# Side-chain recognition in a minibinder for PhoU

The target is the phosphate transport system regulatory protein PhoU from Actinomycetota, possibly a single domain of it.

Target sequence: MQYQSDYILRLIEQMGGLIRRATEKMRTGGAEEPYELADQAIGLALDMDPSIASRLSPQSLASLLELGNLDDRVVELVAQAIELEADVLQSGGELIAADVRRDQANAVRSLLGPMHAN

Starting binder sequence: DDREVRRLRRYFRRAMARRPRFFPALSPMLDQMSDRTLKRMLERRRRRARRRGEDGGDDDPASFADRLIEAAADLAEANPDAFAAFFALLIADA

Computed backbone of the complex, before any changes:
């Protein structure tokens, strides 16, 4: 459906914007919390409190996204947002939590086929 | 085709039956999912398998259904309200 296509593009733009802002905050130490921006992107994609998603096992999170039938581009952005959360946790010394987040992101990316380097 | 959708519904129901604790929460989800939603799910699965270059992918339809039902059960156990919200998205796509 053409209107569904427009909704997906707007979602991708919103998530991409949040992820770019979070990445910039990591580099510059600005006023906004990069973790909260990444959470907001995840919440947009899943329409749920992102803290719930963070408590799921990597396998369960990936399978849930598959059940939700999310666009592959949205799936990639969810994985990027989770990796940003891992980066923030790692920089704050939360190494176990960061490893869990990276495992979640890897599981989410496993839904995607090989990606072109370009 | 309509046969694949009927088979997927059967595989989902079998997966739910193996998890009787969650059957009351999950059965309404399956009953309200449209054939269109299930057809899209199958089509996306086939596209992902083609991009990986694997014939048949990493799971057969029964294993696919079992993984998805396990994830739904995990969400329902972790937070029933979040499961209800997520489920509403699935049926709104009809």
């Amino acid at each position: 459906m053409q209107y569904q296509s427009d909704y997906i593009l707007r979602l991708i733009e919103q998530m991409g914007g949040l992820i770019r802002r979070a990445t910039e905050k990591m580099r510059t130490g600005g006023a906004e919390e990069p973790y909260e921006l990444a959470d907001q992107a995840i919440g947009l994609a899943l329409d749920m409190d992102p803290s719930i998603a963070s408590r799921l096992s990597p396998q369960s999170l990936a399978s849930l996204l598959e059940l939700g039938n999310l666009d592959d581009r949205v799936v990639e952005l969810v994985a990027q947002a989770i990796e940003l959360e891992a980066d923030v946790l790692q920089s704050g010394g939360e190494l176990i939590a960061a490893d869990v987040r990276r495992d979640q992101a890897n599981a989410v990316r496993s839904l995607l086929g090989p990606m072109h380097a370009n | 085709d309509d046969r694949e959708v009927r088979r997927l519904r059967r595989y989902f129901r079998r997966a739910m039956a193996r998890r009787p604790r969650f059957f009351p929460a999950l059965s309404p989800m399956l009953d309200q999912m449209s054939d269109r939603t299930l057809k899209r799910m199958l089509e996306r699965r086939r596209r992902r398998a083609r991009r990986r270059g694997e014939d048949g992918g990493d799971d057969d339809p029964a294993s696919f259904a079992d993984r998805l039902i396990e994830a739904a059960a995990d969400l329902a156990e972790a937070n029933p309200d979040a499961f209800a919200a997520f489920f509403a998205l699935l049926i709104a796509d009809a």

All structures and binding effects described here are computed predictions, not measurements.

## 1. Leu68Phe

Leu68, in the binder's fourth helix, rests against the target's Ser63, Glu66 and Leu67. With phenylalanine there, predicted affinity is much lower, and the starting design stays. The variant has no reliable placement on the target, perhaps because a rigid ring cannot fit where leucine does.

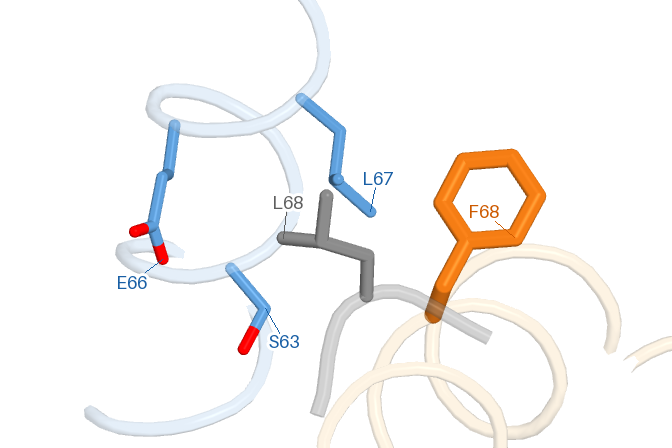
Leu68Phe beside Ser63, Glu66 and Leu67, with the old side chain gray, the new one orange and target residues blue. In every panel, a dashed line is a polar contact in that particular model; a bond that most other predictions lack is treated as absent in the text.

## 2. Leu75Met

Further along that helix, Leu75 makes hydrophobic contact with the target's Met48 and Leu64. Methionine comes out behind in the prediction and is dropped. Its binding arrangement is uncertain, but a flexible, unbranched chain may fill this spot less well.

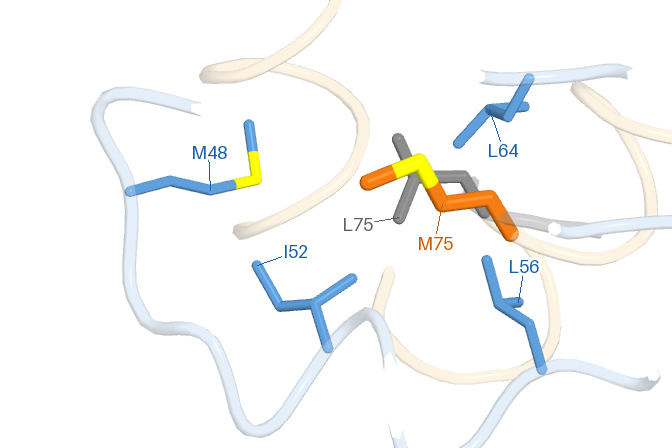
Leu75Met with target Met48, Ile52, Leu56 and Leu64.

## 3. Leu75Ile

Isoleucine now replaces the same leucine beside target Met48 and Leu64. Predicted affinity falls far below that of the starting design, which is retained. No dependable complex emerges. Isoleucine has leucine's size but branches nearer the backbone, so both edits here suggest that shape matters beyond hydrophobicity.

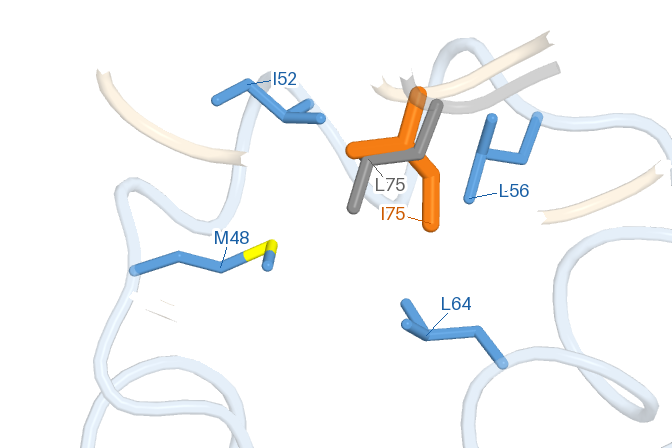
Leu75Ile with target Met48, Ile52, Leu56 and Leu64.

## 4. Ala71Leu and Ala78Trp

Both edits enlarge alanines in the fourth helix. Ala71 sits against the target's Ser60, Ser63 and Leu64, while Ala78 has no lasting target contact. The pair comes out behind in the prediction and is discarded. The binder's placement is unresolved, and crowding at either site could be responsible.

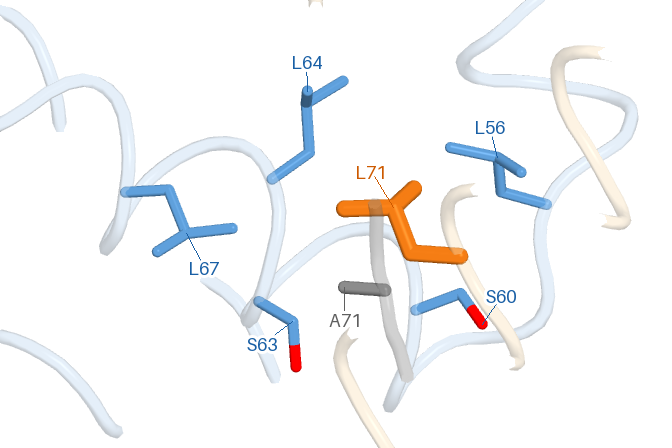
Ala71Leu among target Leu56, Ser60, Ser63, Leu64 and Leu67.

## 5. Ala71Arg and Ala85Val

Arginine replaces Ala71 beside target Ser60, Ser63 and Leu64, and valine replaces Ala85, which grazes target Asp47 from the fifth helix. Predicted affinity is far lower, so neither edit is kept. There is no trustworthy complex to inspect. A long, charged chain plausibly fits poorly at 71, though valine may contribute.

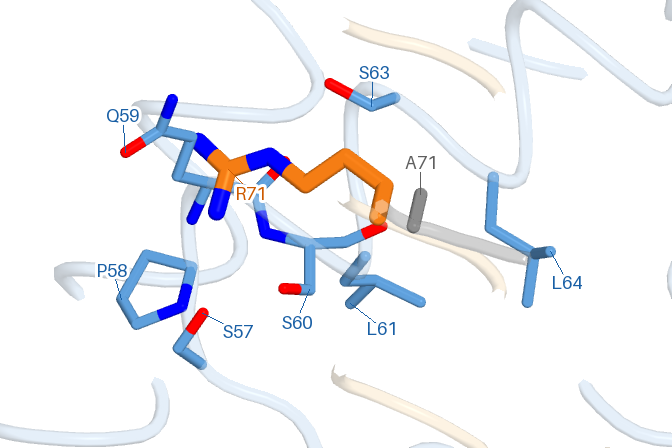
Ala71Arg, laid onto the earlier design's pose, with target residues including Ser60, Ser63 and Leu64.

## 6. Glu70Gln

Glu70, in the fourth helix, makes no persistent contact with the target. Its neutral counterpart comes out ahead in the prediction, giving a new best design so far. Gln70 also stays clear of the target, while binder Arg48 gains a hydrogen bond to the backbone of target Leu111. Removing a negative charge may help indirectly, but local contacts do not explain the gain.

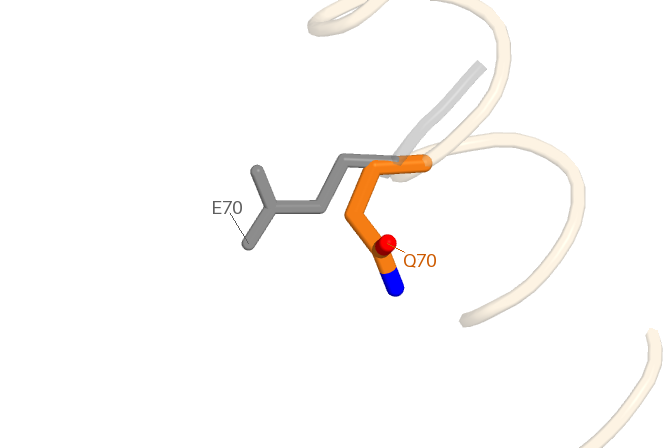
Glu70Gln, with no target residue close enough to be drawn.

## 7. Arg44Gln and Ala78Leu

Arg44, in the third helix, lies against target Asn69 and hydrogen-bonds to it and to the backbone of Leu70. Ala78 now just brushes target Ile52 and Arg55. Predicted affinity is much higher, and both edits are carried forward.

Gln44 loses the hydrogen bond to Asn69 but keeps the other contacts. Leu78 settles against target Ile52, Arg55 and Leu56. Covering this largely hydrophobic patch is a likely benefit, although neither edit is tested alone.

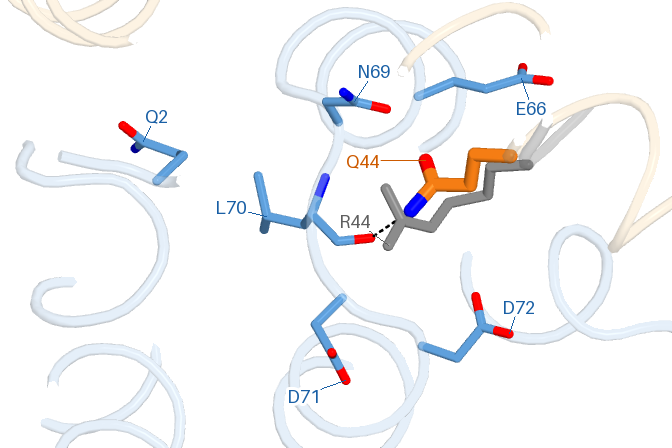
Arg44Gln near target Glu66, Asn69, Leu70, Asp71 and Asp72.

## 8. Asp74Glu

Asp74, in the fourth helix, touches and hydrogen-bonds to target Ser60. Lengthening it leaves the variant far behind the best design so far in the prediction, so aspartate stays.

Glu74 hydrogen-bonds to Ser60 and to the side chain and backbone of target Ser57. However, binder Leu68, Ala71 and Arg48 lose contact with target Glu66, Ser63 and Leu111, respectively. The added bonds seem to come at the expense of close fit elsewhere.

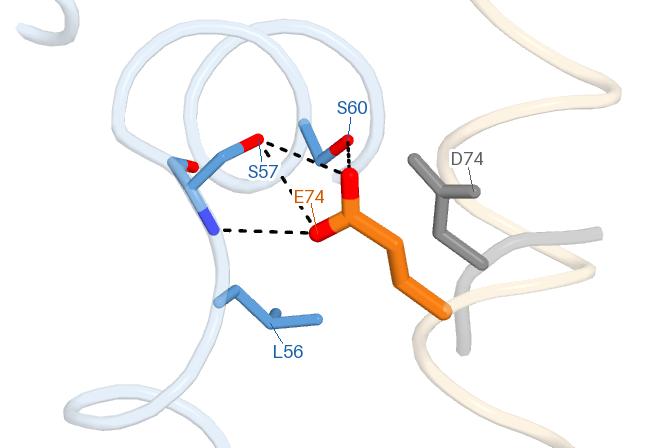
Asp74Glu with target Leu56, Ser57 and Ser60.

## 9. Ala71Leu

This time leucine alone replaces the alanine facing target Ser60, Ser63 and Leu64. Predicted affinity drops sharply, and the edit is rejected. Leu71 touches the same residues, but the binder shifts, separating its Met41 from target Leu67, Arg48 from Leu111 and Leu68 from Glu66. The larger side chain probably acts as a wedge.

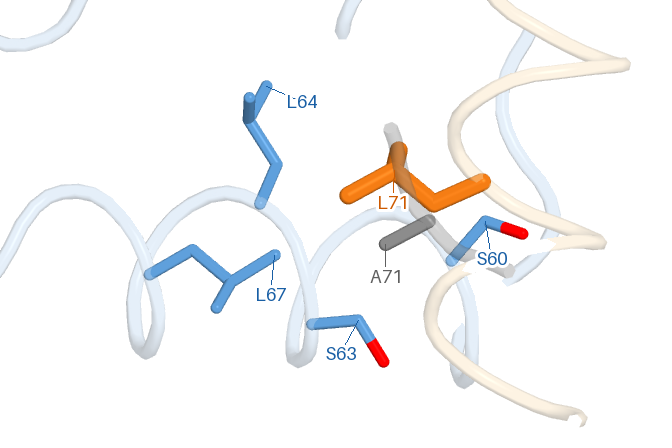
Ala71Leu against target Ser60, Ser63, Leu64 and Leu67.

## 10. Arg52Phe and Ala72Ile

Arg52, in the third helix, hydrogen-bonds to the backbone of target Leu111, and Ala72, in the fourth, lightly touches target Leu67. The prediction puts this variant far behind, leaving the best design so far unchanged.

Phe52 lies against target Ser110, Leu111 and Gly113 but cannot supply the hydrogen bond. Ile72 presses on Leu67, while binder Arg48 trades its salt bridge with target Asp72 for one with Glu66. Either the lost polar contacts or the extra bulk could account for the decline.

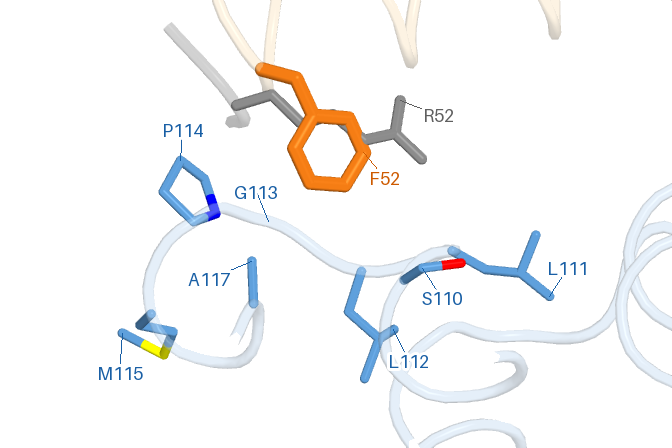
Arg52Phe near target Ser110, Leu111, Leu112 and Gly113.

## 11. Arg51His and Phe86Ile

Arg51, in the third helix, forms a salt bridge with target Asp72. Phe86, in the fifth, covers target Met48, Leu64, Leu67 and Gly68. Predicted affinity is much lower, and both edits are dropped. The model cannot place this binder with confidence. Losing the broad ring may leave a hydrophobic gap, though the histidine's share is unknown.

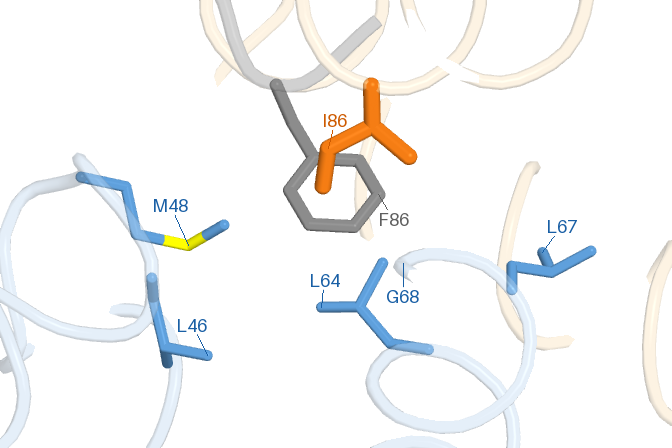
Phe86Ile with target Leu46, Met48, Leu64, Leu67 and Gly68.

## 12. Arg51Glu and Ala85Gln

One edit reverses the charge of Arg51, the partner of target Asp72. The other lengthens Ala85, which now has no regular target contact. This pair comes out ahead in the prediction and becomes the best design so far.

Gln85 lies against target Asp47 and hydrogen-bonds to its side chain and backbone. Glu51 puts a like charge near Asp72, but binder Arg47 takes over the salt bridge. That substitution and the new bonds may outweigh the repulsion, though the edits' effects cannot be separated.

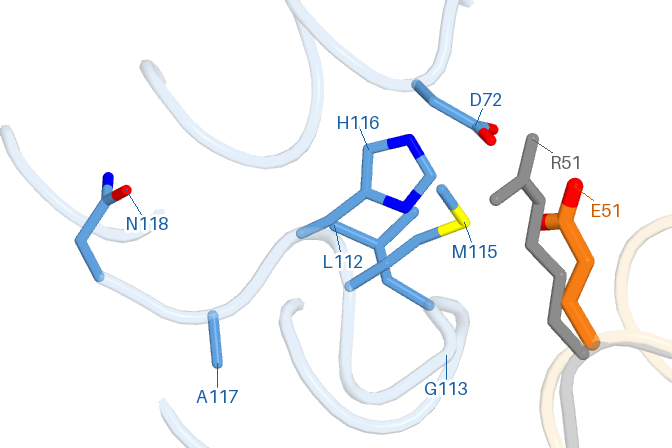
Arg51Glu near target Asp72, Leu112, Gly113 and His116.

## 13. Ala71Leu and Leu89Met

Ala71 faces target Ser60, Ser63 and Leu64, and Leu89, in the fifth helix, leans on target Asp47. With both replaced, predicted affinity is far lower, so neither change survives.

Leu71 additionally reaches target Leu56, and Met89 contacts Leu67 instead of Asp47. The binder shifts, breaking the hydrogen bonds from its Gln44 to target Leu70 and from Arg67 to Ser63, along with Arg47's salt bridge. This fits the wedging inferred for Ala71Leu alone.

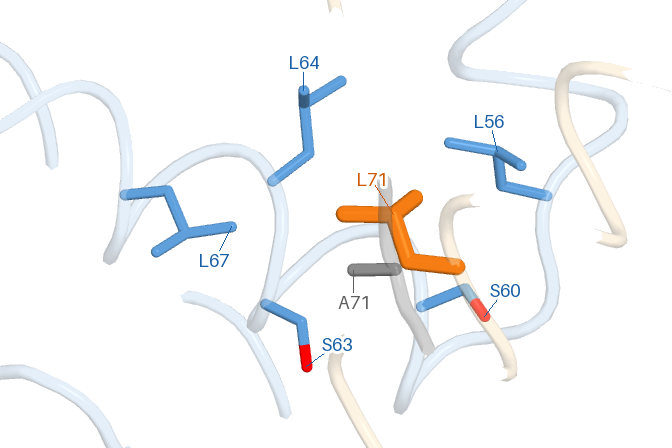
Ala71Leu among target Leu56, Ser60, Ser63, Leu64 and Leu67.

## 14. Phe64Ser and Leu90Phe

Phe64, in the fourth helix, only skims target Glu66, while Leu90, in the fifth, rests on target Leu67 and Gly68. The variant falls far behind in the prediction and is set aside.

Ser64 makes no stable contact, and Phe90 meets target Leu46, Gly68 and Leu70. Binder Gln44 loses its hold on target Asn69 and Leu70, and Arg47 loses its salt bridge. The new ring may disturb that loop contact, but removing Phe64 could also matter.

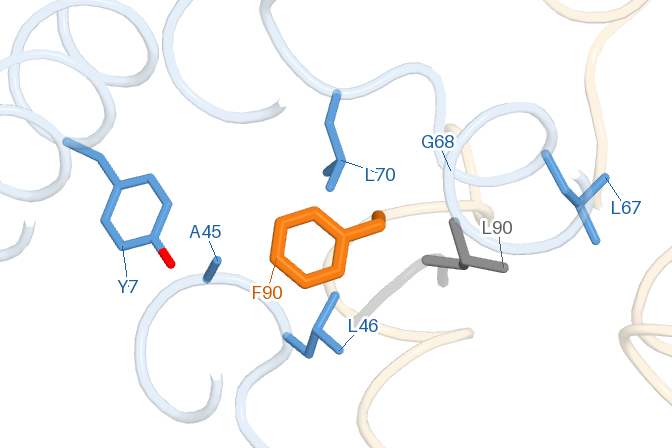
Leu90Phe near target Leu46, Leu67, Gly68 and Leu70.

## 15. Glu51Arg and Asp74Glu

Arginine returns in place of Glu51, which lies near target Asp72, and glutamate replaces Asp74, the partner of target Ser60. Predicted affinity is much lower, and the best design so far stands.

Arg51 regains the salt bridge as binder Arg47 loses it, and Glu74 again bonds to target Ser57 and Ser60. Binder Gln44 and Arg52 lose their hydrogen bonds to the target backbone. Since Asp74Glu is costly alone, this result says little about the preferred charge at 51.

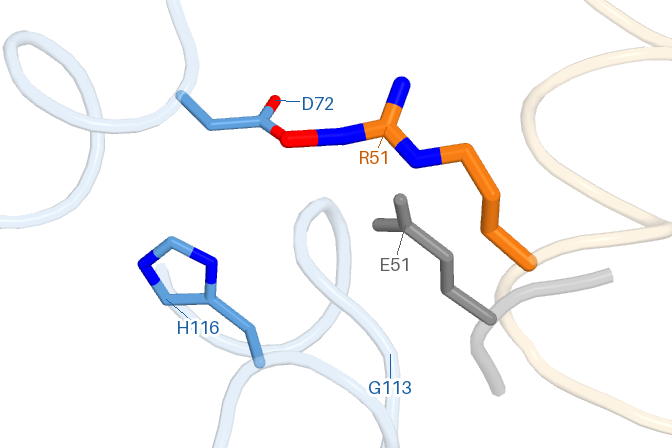
Glu51Arg with target Asp72, Gly113 and His116.

## 16. Leu68Thr and Asp74Glu

Leu68 spans target Ser63, Glu66 and Leu67, and Asp74 hydrogen-bonds to target Ser60. Their replacements come out far behind in the prediction and are not adopted.

The smaller Thr68 touches only Leu67, while Glu74 once more reaches target Ser57 and Ser60. Binder Met41 parts from Leu67, and Gln44's hydrogen bond and Arg47's salt bridge disappear. Reduced coverage at 68 may add to the cost of Glu74, but is not tested separately.

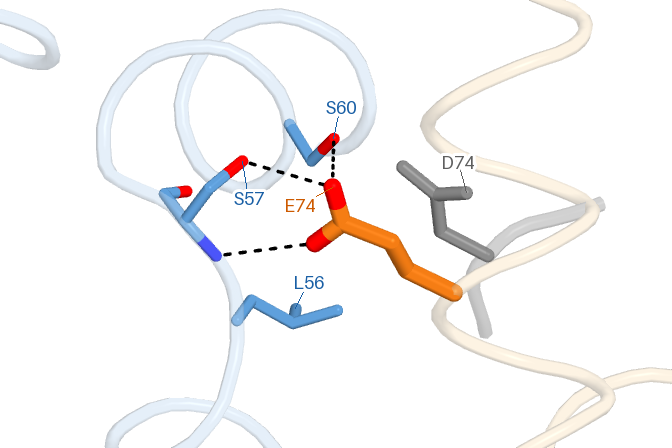
Asp74Glu beside target Leu56, Ser57 and Ser60.

## The resulting design

Variant 12 is the best overall, carrying Arg44Gln, Arg51Glu, Glu70Gln, Ala78Leu and Ala85Gln. Its predicted affinity is much higher than the starting design's, and its interface is modelled with confidence.

Final binder sequence: DDREVRRLRRYFRRAMARRPRFFPALSPMLDQMSDRTLKRMLEQRRRRARERGEDGGDDDPASFADRLIQAAADLAELNPDAFAQFFALLIADA

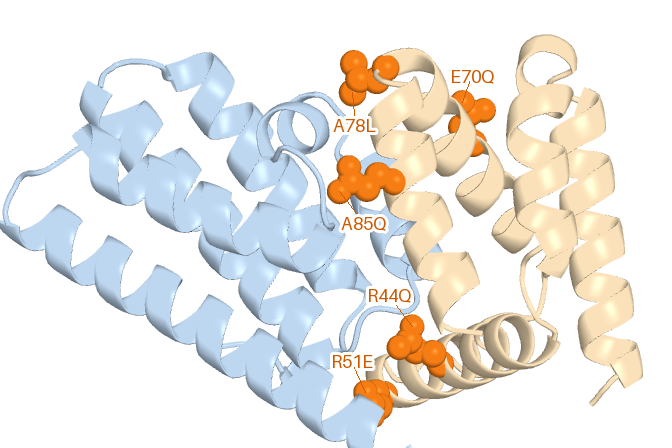
The final complex, with the target pale blue, the binder pale orange and side chains that differ from the start as orange spheres.

## What PhoU asks of a binder

The predictions favor a closely fitted hydrophobic core over the target's Met48, Leu64 and Leu67. In the binder, that means leucine at 68 and 75 and a small alanine at 71. Phe86 and Leu90 complete the core, though their replacements are tested only in pairs. Leucine at 78 extends coverage to target Ile52 and Leu56.

Around the core, the favored design uses polar side chains of suitable reach. Binder Asp74 meets target Ser60, Gln85 meets Asp47, and Gln44 meets the Asn69–Leu70 loop. Binder arginines 47 and 48 pair with target Asp72, Arg67 with Glu66, and Arg52 with the Leu111 backbone. Neutral glutamine is preferred to glutamate at binder position 70, while the best charge at 51 remains unsettled.

The predictions argue against bulk at binder position 71, phenylalanine at 68, methionine or isoleucine at 75, and glutamate at 74. New contacts appear most useful when they leave the existing fit intact.